Design review of a nanobody against an FeS cluster biogenesis domain-containing protein

The target, an FeS cluster biogenesis domain-containing protein from Bacillota: MDRSFELKIDNAVLDYMRKKRKSNLTLTISSTGGGCCPTFEVSEVSLVKPDQLDAFDIFKQNDVTLYISKNARVIRSTLHFILKKNLIAATIQVEGLSLKKRD

The starting binder, a 122-residue nanobody: DVQLVESGGGLVQPGGSLRLSCAASGRTFRVVIMGWFRQAPGKEREFIGAIFRQGGSTYYALSEKGRFTISRDNSKNTLYLQMNSLRPEDTAVYYCAAIKLRGRPSKLSWYWGQGTLVTVSS

In silico complex, binder last:
Amino acid sequence: MDRSFELKIDNAVLDYMRKKRKSNLTLTISSTGGGCCPTFEVSEVSLVKPDQLDAFDIFKQNDVTLYISKNARVIRSTLHFILKKNLIAATIQVEGLSLKKRD
Amino acid sequence: DVQLVESGGGLVQPGGSLRLSCAASGRTFRVVIMGWFRQAPGKEREFIGAIFRQGGSTYYALSEKGRFTISRDNSKNTLYLQMNSLRPEDTAVYYCAAIKLRGRPSKLSWYWGQGTLVTVSS
Repeated sequence: MDRSFELKIDNAVLDYMRKKRKSNLTLTISSTGGGCCPTFEVSEVSLVKPDQLDAFDIFKQNDVTLYISKNARVIRSTLHFILKKNLIAATIQVEGLSLKKRD
Repeated sequence: DVQLVESGGGLVQPGGSLRLSCAASGRTFRVVIMGWFRQAPGKEREFIGAIFRQGGSTYYALSEKGRFTISRDNSKNTLYLQMNSLRPEDTAVYYCAAIKLRGRPSKLSWYWGQGTLVTVSS
């Protein structure tokens, strides 16, 4: 698939990954089922290589292998990975996704 | 596994207010959405609204006209439903619900609490 968006990985994310000795960055999109209930899409970022590679587009950047769910819909031309920290924990978050929220 | 326990239901007069609580316990770190549903006698379960863990944004059903407010206590894994200007047609069992990630791409189902009864009557 032709990449029509920019992948931006903050240096803080790269430093965090290096400290954890991880080189895979995986963006997973999941959804709630239909029926009586609303449909929501949710994203999850992990450092684990996914089992089902055919569900992902694969990119390499900054010595990181990125696995981006084929269901990801990028807005504003940039998919941006950011490290959020507090005193106890750090998490990698992503910005630039359109996530469905339907009643 | 995650357990959801609703509380705060009861009898309230029309025009009154009530705040429901939902305590989440167990392995809550994978919970990404929490929400409220209700089921009136003889009707299908109806979505009220939800709050997202990341960012704390809320989403309300279009039928909700601003009388209900969803919030959460970030330190206690507790979800709230503030209900104002209550009417007899709000009488229902109110359910707390949650969406958990499975750590892989998947279709996600709501996890349900046991419900708490709200009766709006003179």

The site combines target strand residues S30, S31, T32, F40, V42, E44 and Q93 with loop residues including G33, C37, P38 and K101. At the start, binder I33, F47, F52, Y59 and W110 gather around target F40, while the binder's CDR3 loop makes backbone hydrogen bonds along target S30 to G33. All structures and binding outcomes here are computed predictions, not measurements.

The first design combines Y59W in CDR2 with S106K in CDR3, and the predicted interaction is weakened. Binder Y59 originally lies against target F40 and K101, and the backbone of binder S106 hydrogen bonds to target S30 and S31. The variant cannot be placed reliably, so neither the larger ring nor the new charge can be singled out.

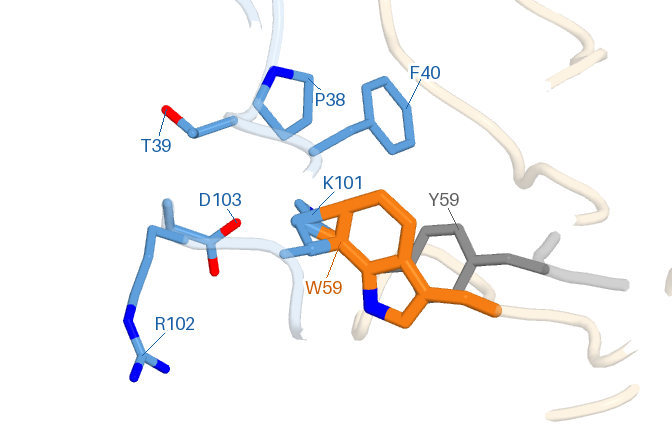
Y59W near target F40 and K101, with the old side chain gray, the new one orange and target residues blue. Dashes in these pictures mark polar contacts in a single prediction; the description keeps to bonds found in a majority of the models.

The next change, P105G in CDR3, is harmful to predicted binding. The proline rests against target T28 and F56, and the glycine variant has no dependable pose. Losing that contact, or loosening the loop, could be the cause. The starting design stays in place.

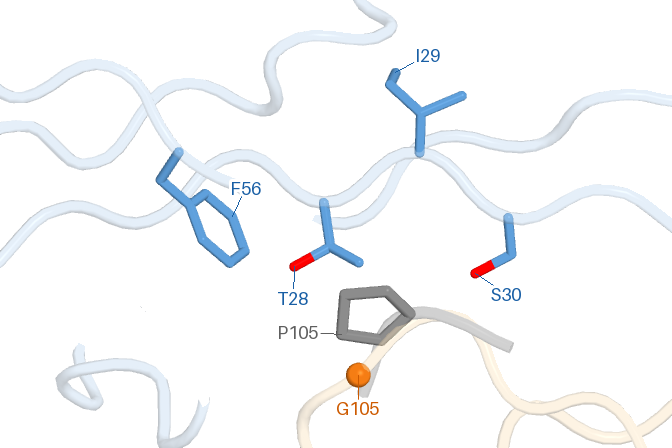
P105G with target T28, I29, S30 and F56.

The mutant with F29S in CDR1 and S57E in CDR2 is expected to bind more avidly than the starting design. Binder position 29 makes no lasting target contact in either form. Binder S57 only grazes target K101, whereas the longer, negatively charged glutamate lies against that lysine and forms a salt bridge. This is the likelier source of the gain, though the changes are not separated. Elsewhere, binder A50 meets target F40 and binder V32 leaves target V42. Both changes are carried forward.

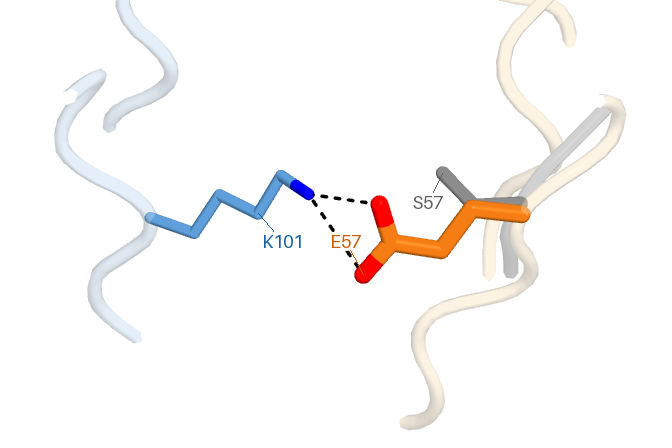
S57E beside target K101.

F52S, in CDR2, seems to hurt modelled binding. The phenylalanine contacts both target F40 and K101, and with serine the binder's placement becomes uncertain. A small polar side chain probably cannot replace the broad nonpolar face of the ring.

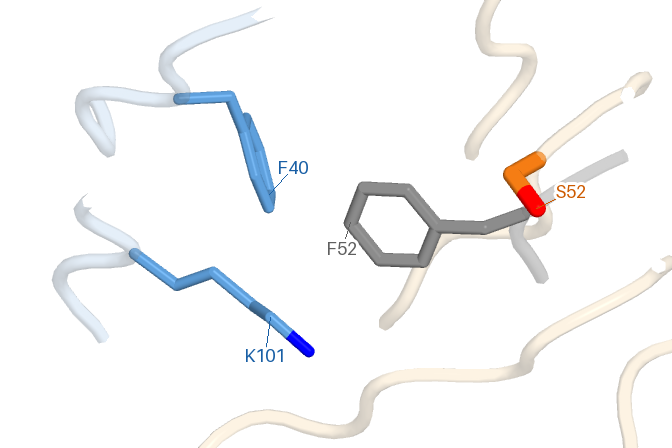
F52S with target F40 and K101.

For the binder carrying F52I and the CDR3 change G103R, predicted association is disfavored relative to the best design so far. Isoleucine still reaches target F40 but loses target K101, which suggests that hydrophobicity alone is not enough here. Binder G103 brushes target E44, yet the arginine finds no stable partner despite its complementary charge. The backbone hydrogen bond from binder S106 to target S30 also disappears.

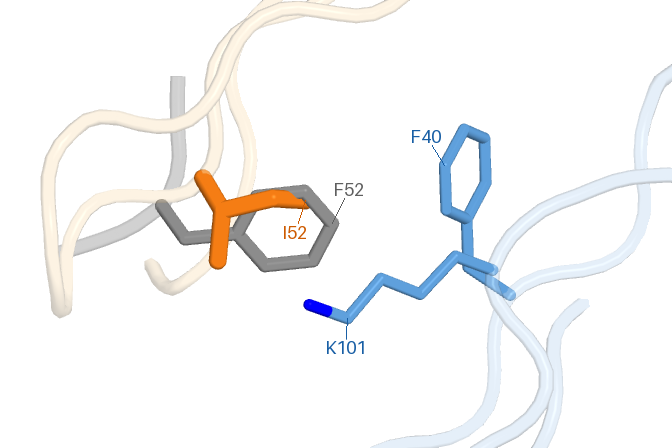
F52I with target F40 and K101.

In the variant with F52Y and L108V, the predicted interaction is greatly weakened. Binder L108, in CDR3, lies along target S30, S31 and T32 and pairs its backbone with target S31 and G33. The shorter, branched valine may disturb that fit, and tyrosine adds a hydroxyl near target F40 and K101. With no trustworthy pose, the share of each is unknown.

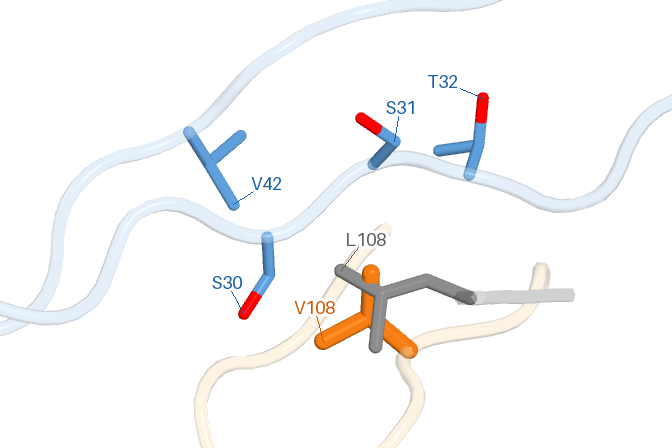
L108V with target S30, S31, T32 and V42.

Together, R30G in CDR1 and G103P are harmful to computed binding. In the best design so far, binder R30 forms a salt bridge with target E44, the residue that binder G103 skims. Glycine removes the charge and proline restricts the CDR3 backbone. Either could matter, but the variant is not positioned well enough to tell.

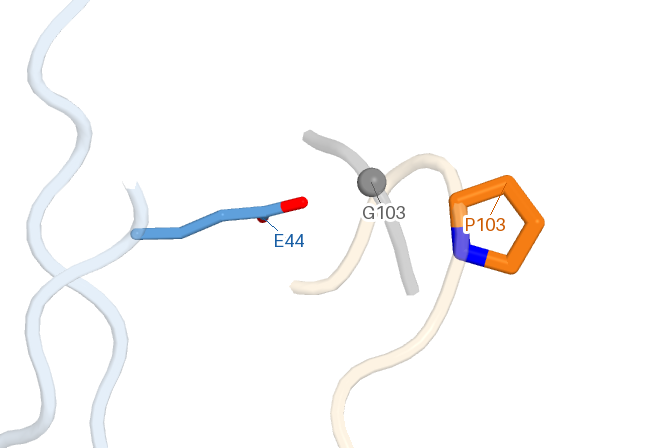
G103P near target E44.

The mutant combining F52Y, Y59F, R104I and S106A is expected to bind less avidly than the best design so far. By now binder Y59 hydrogen bonds to the backbone of target D103, which a phenylalanine side chain cannot do. Binder R104 has only glancing contact with target S30 and E44, and binder S106 bonds through its backbone. With both CDR2 and CDR3 altered and no reliable pose, the cause remains open.

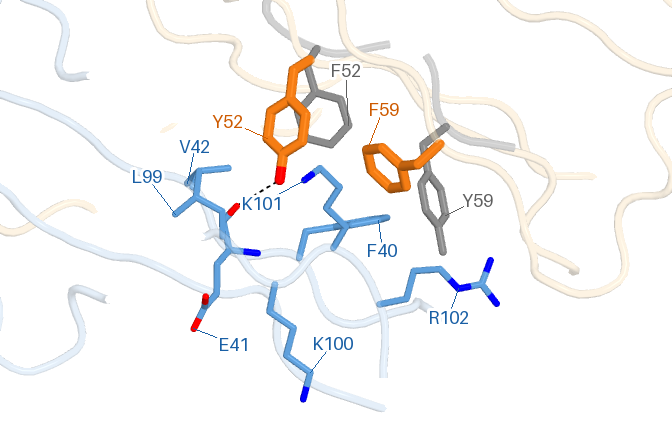
Y59F and F52Y with target F40, E41 and K101.

The set R30K, L101Y, R104Y and S106T seems to hurt predicted binding. Binder K30 keeps the salt bridge to target E44, binder Y101 still contacts target V42 and E44, and binder T106 retains the backbone bonds to target S30 and S31. Binder Y104 even adds a backbone hydrogen bond to target S30. The contacts do not explain the loss.

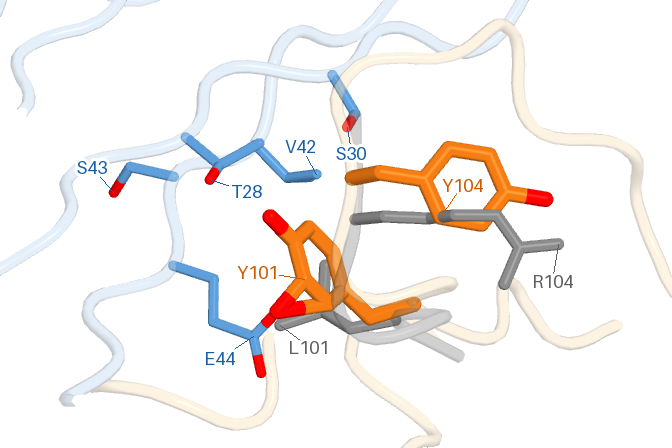
L101Y and R104Y with target S30, V42 and E44.

With E57S and S106K, modelled association is strongly disfavored relative to the best design so far. No dependable pose emerges, but serine cannot keep the salt bridge from binder position 57 to target K101. That is a plausible cause, although the lysine, at a position whose backbone holds target S30 and S31, may contribute.

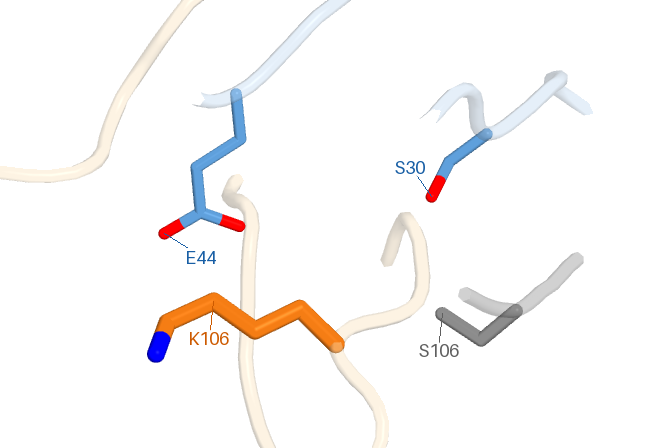
S106K laid onto the earlier design's pose, near target S30 and E44.

In the I99V variant, the predicted interaction is strengthened. This CDR3 position contacts target T32 with either side chain, and binder V32 regains its contact with target V42. Valine keeps the branched, nonpolar character of isoleucine with one carbon fewer, so it may let the neighboring loops settle more closely. The change acts alone here and is carried forward.

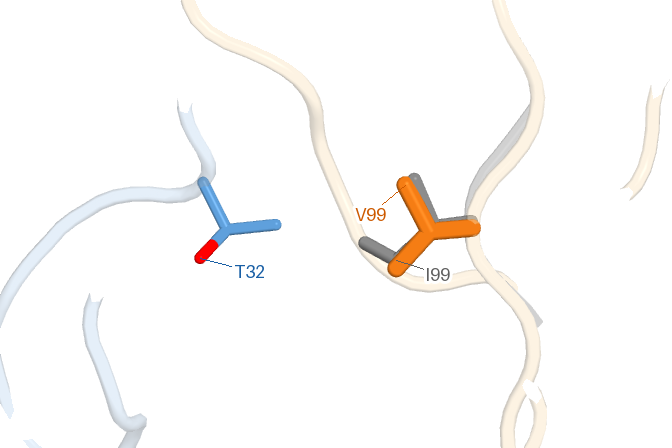
I99V beside target T32.

Pairing Y59F with S106R is beneficial for predicted binding. Binder F59 gives up the hydrogen bond to the target D103 backbone but contacts target R102 as well as F40, K101 and D103. Binder R106 trades the serine's backbone bonds for a salt bridge with target E44.

The rest of CDR3 shifts too. Binder R104 swaps its backbone bond to target S30 for a salt bridge with target D51, and binder L108 and W110 gain target V42 and T32, respectively. Binder L101 loses target V42, and binder P105 loses target T28. The new charge pairs may outweigh the lost bonds, but neither change is isolated. Both are kept.

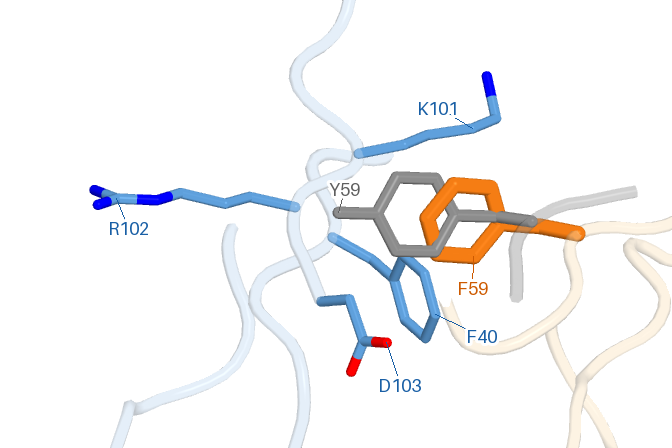
Y59F with target F40, K101, R102 and D103.

The mutant with R53V and E57S, both in CDR2, is expected to bind far less avidly than the best design so far. Binder R53 has no persistent target contact, while binder E57 pairs with target K101. The variant's placement is uncertain, but the missing salt bridge is again the natural suspect.

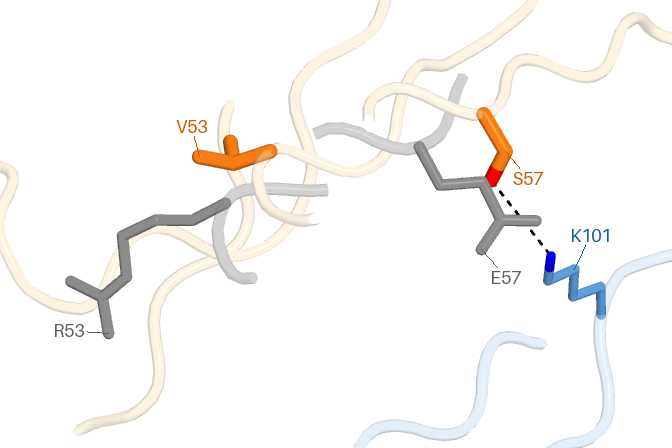
E57S and R53V with target K101.

The combination of R53V, G55D, R102N and P105G seems to help modelled binding. None of these binder positions holds the target steadily beforehand, and afterward only G105 grazes target S30. The differences lie elsewhere: binder Q54 gains a hydrogen bond to target Q93, binder K107 meets target G33, and binder L108 gains a backbone bond to target S31 while leaving target T32 and V42. Binder R106 loses its salt bridge to target E44.

The benefit is presumably indirect, through loop shape or reduced positive charge. P105G, harmful on its own earlier, may be tolerated because the proline has already lost its target contacts. All four changes are carried forward.

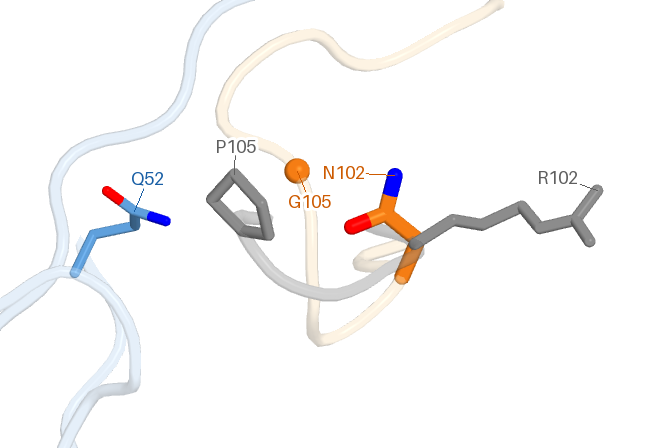
P105G and R102N with target Q52.

For the binder carrying E57Y and V99P, predicted association is strongly disfavored relative to the best design so far. Tyrosine removes the charge facing target K101, and proline removes a backbone amide hydrogen at the position touching target T32, possibly distorting CDR3. There is no reliable pose to distinguish these effects.

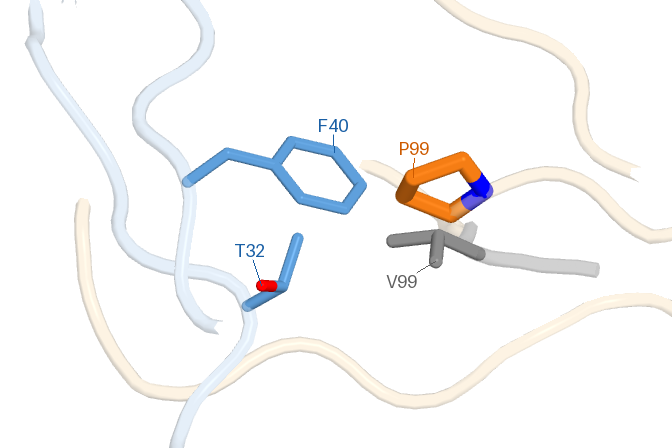
V99P with target T32 and F40.

In the K107T variant, the predicted interaction is roughly preserved. The lysine, in CDR3, rests on target G33, whereas threonine only skims target S31, T32 and G33. Binder L108 gains a backbone bond to target G33, perhaps offsetting the lighter contact. The change is not adopted.

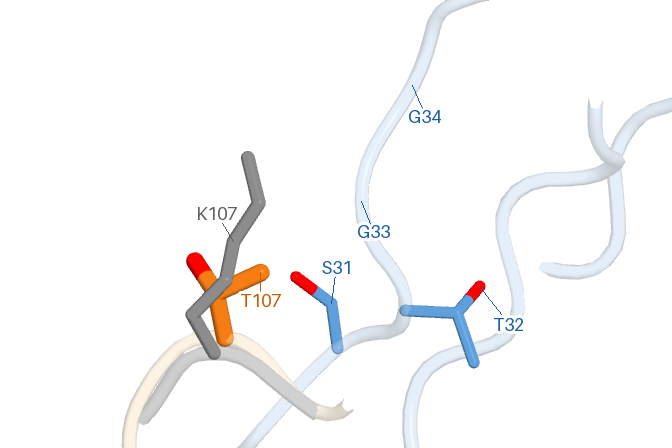
K107T with target S31, T32, G33 and G34.

Taken together, F52Y, Q54R, E57S and F59Y are very harmful to computed binding. Both tyrosines stay against target F40 and K101, with binder Y52 hydrogen bonding to the target E41 backbone and binder Y59 to target K101. However, binder R54 lacks the hydrogen bond to target Q93, binder S57 lacks the salt bridge to target K101, and binder Y59 no longer lies against target R102 and D103. The new hydroxyl bonds apparently do not repay these losses.

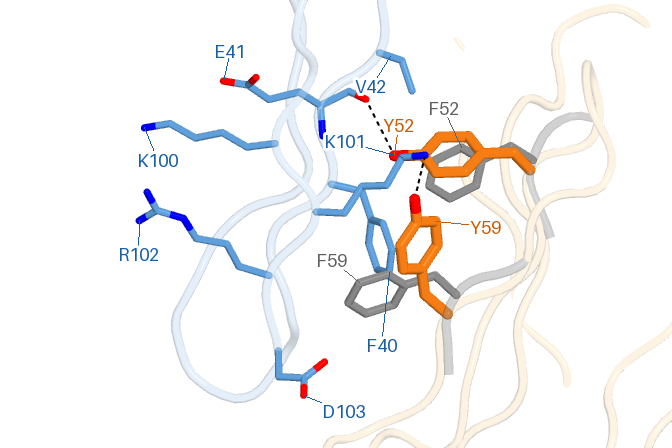
F59Y and F52Y with target F40, E41, K101 and D103.

The mutant with F52Y, F59Q, L101G and G105Q is expected to bind less avidly than the best design so far. Binder Q105 contacts target T28, I29 and F56 and hydrogen bonds to target S69 and the I29 backbone. Binder Y52 again bonds to the target E41 backbone, and the backbones of binder N102 and R104 bond to target E44 and S30, respectively. Against this, binder Q59 loses target R102 and D103, binder L62 loses its backbone bond to target D103, and binder G101 scarcely reaches target E44. Added polar contacts seem a poor exchange for the ring and the leucine, though no change is isolated.

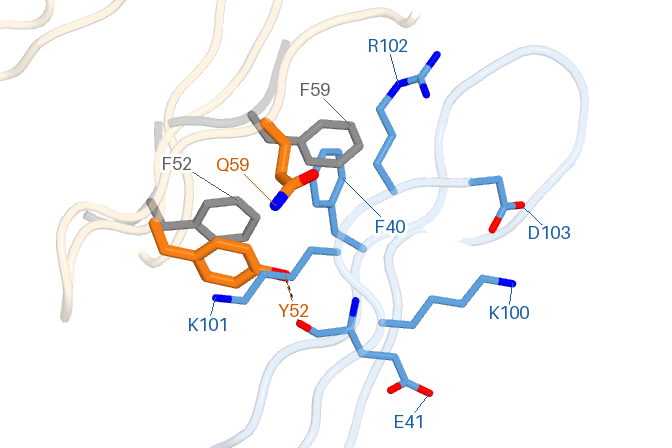
F59Q and F52Y with target F40, E41, K101 and D103.

The best design overall carries F29S, R53V, G55D, S57E, Y59F, I99V, R102N, P105G and S106R. It is predicted to bind far better than the start, with moderate confidence in its modelled interface.

Its sequence: DVQLVESGGGLVQPGGSLRLSCAASGRTSRVVIMGWFRQAPGKEREFIGAIFVQDGETFYALSEKGRFTISRDNSKNTLYLQMNSLRPEDTAVYYCAAVKLNGRGRKLSWYWGQGTLVTVSS

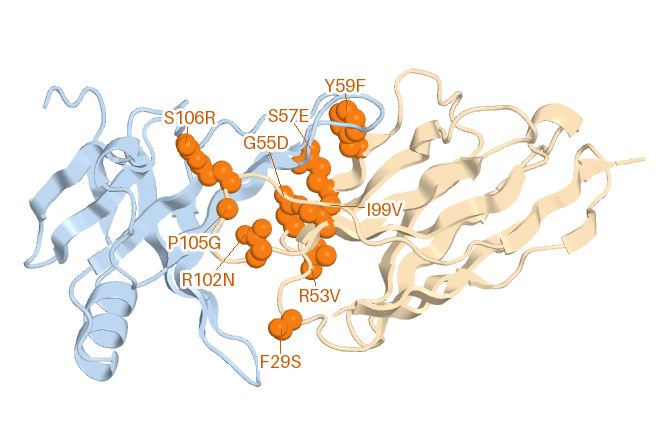
The whole final complex, with the target pale blue, the binder pale orange and side chains that differ from the start as orange spheres.

The predictions favor a nonpolar, largely aromatic surface around target F40, supplied by binder I33, F47, A50, F52, F59 and W110, with binder F37 and W112 covering target C37. They also favor glutamate at binder position 57, facing target K101. Every design that removes it fares far worse, though always alongside other changes. In CDR3 they prefer valine to isoleucine at position 99 against target T32, and the best design pairs the backbones of binder R106 and L108 with target S31. Binder R30 and L101 meet target E44, binder Q54 bonds to target Q93, and binder L62 holds target D103.

The predictions argue against losing the acid at binder position 57 or replacing binder F52, where serine loses on its own and isoleucine and tyrosine appear only in losing combinations. New prolines in CDR3, a shorter side chain at binder position 108 and lysine at binder position 106 also warrant caution, although none is tested alone. Extra hydrogen bonds are not favored when they come at the cost of the aromatic contacts or the salt bridge to target K101.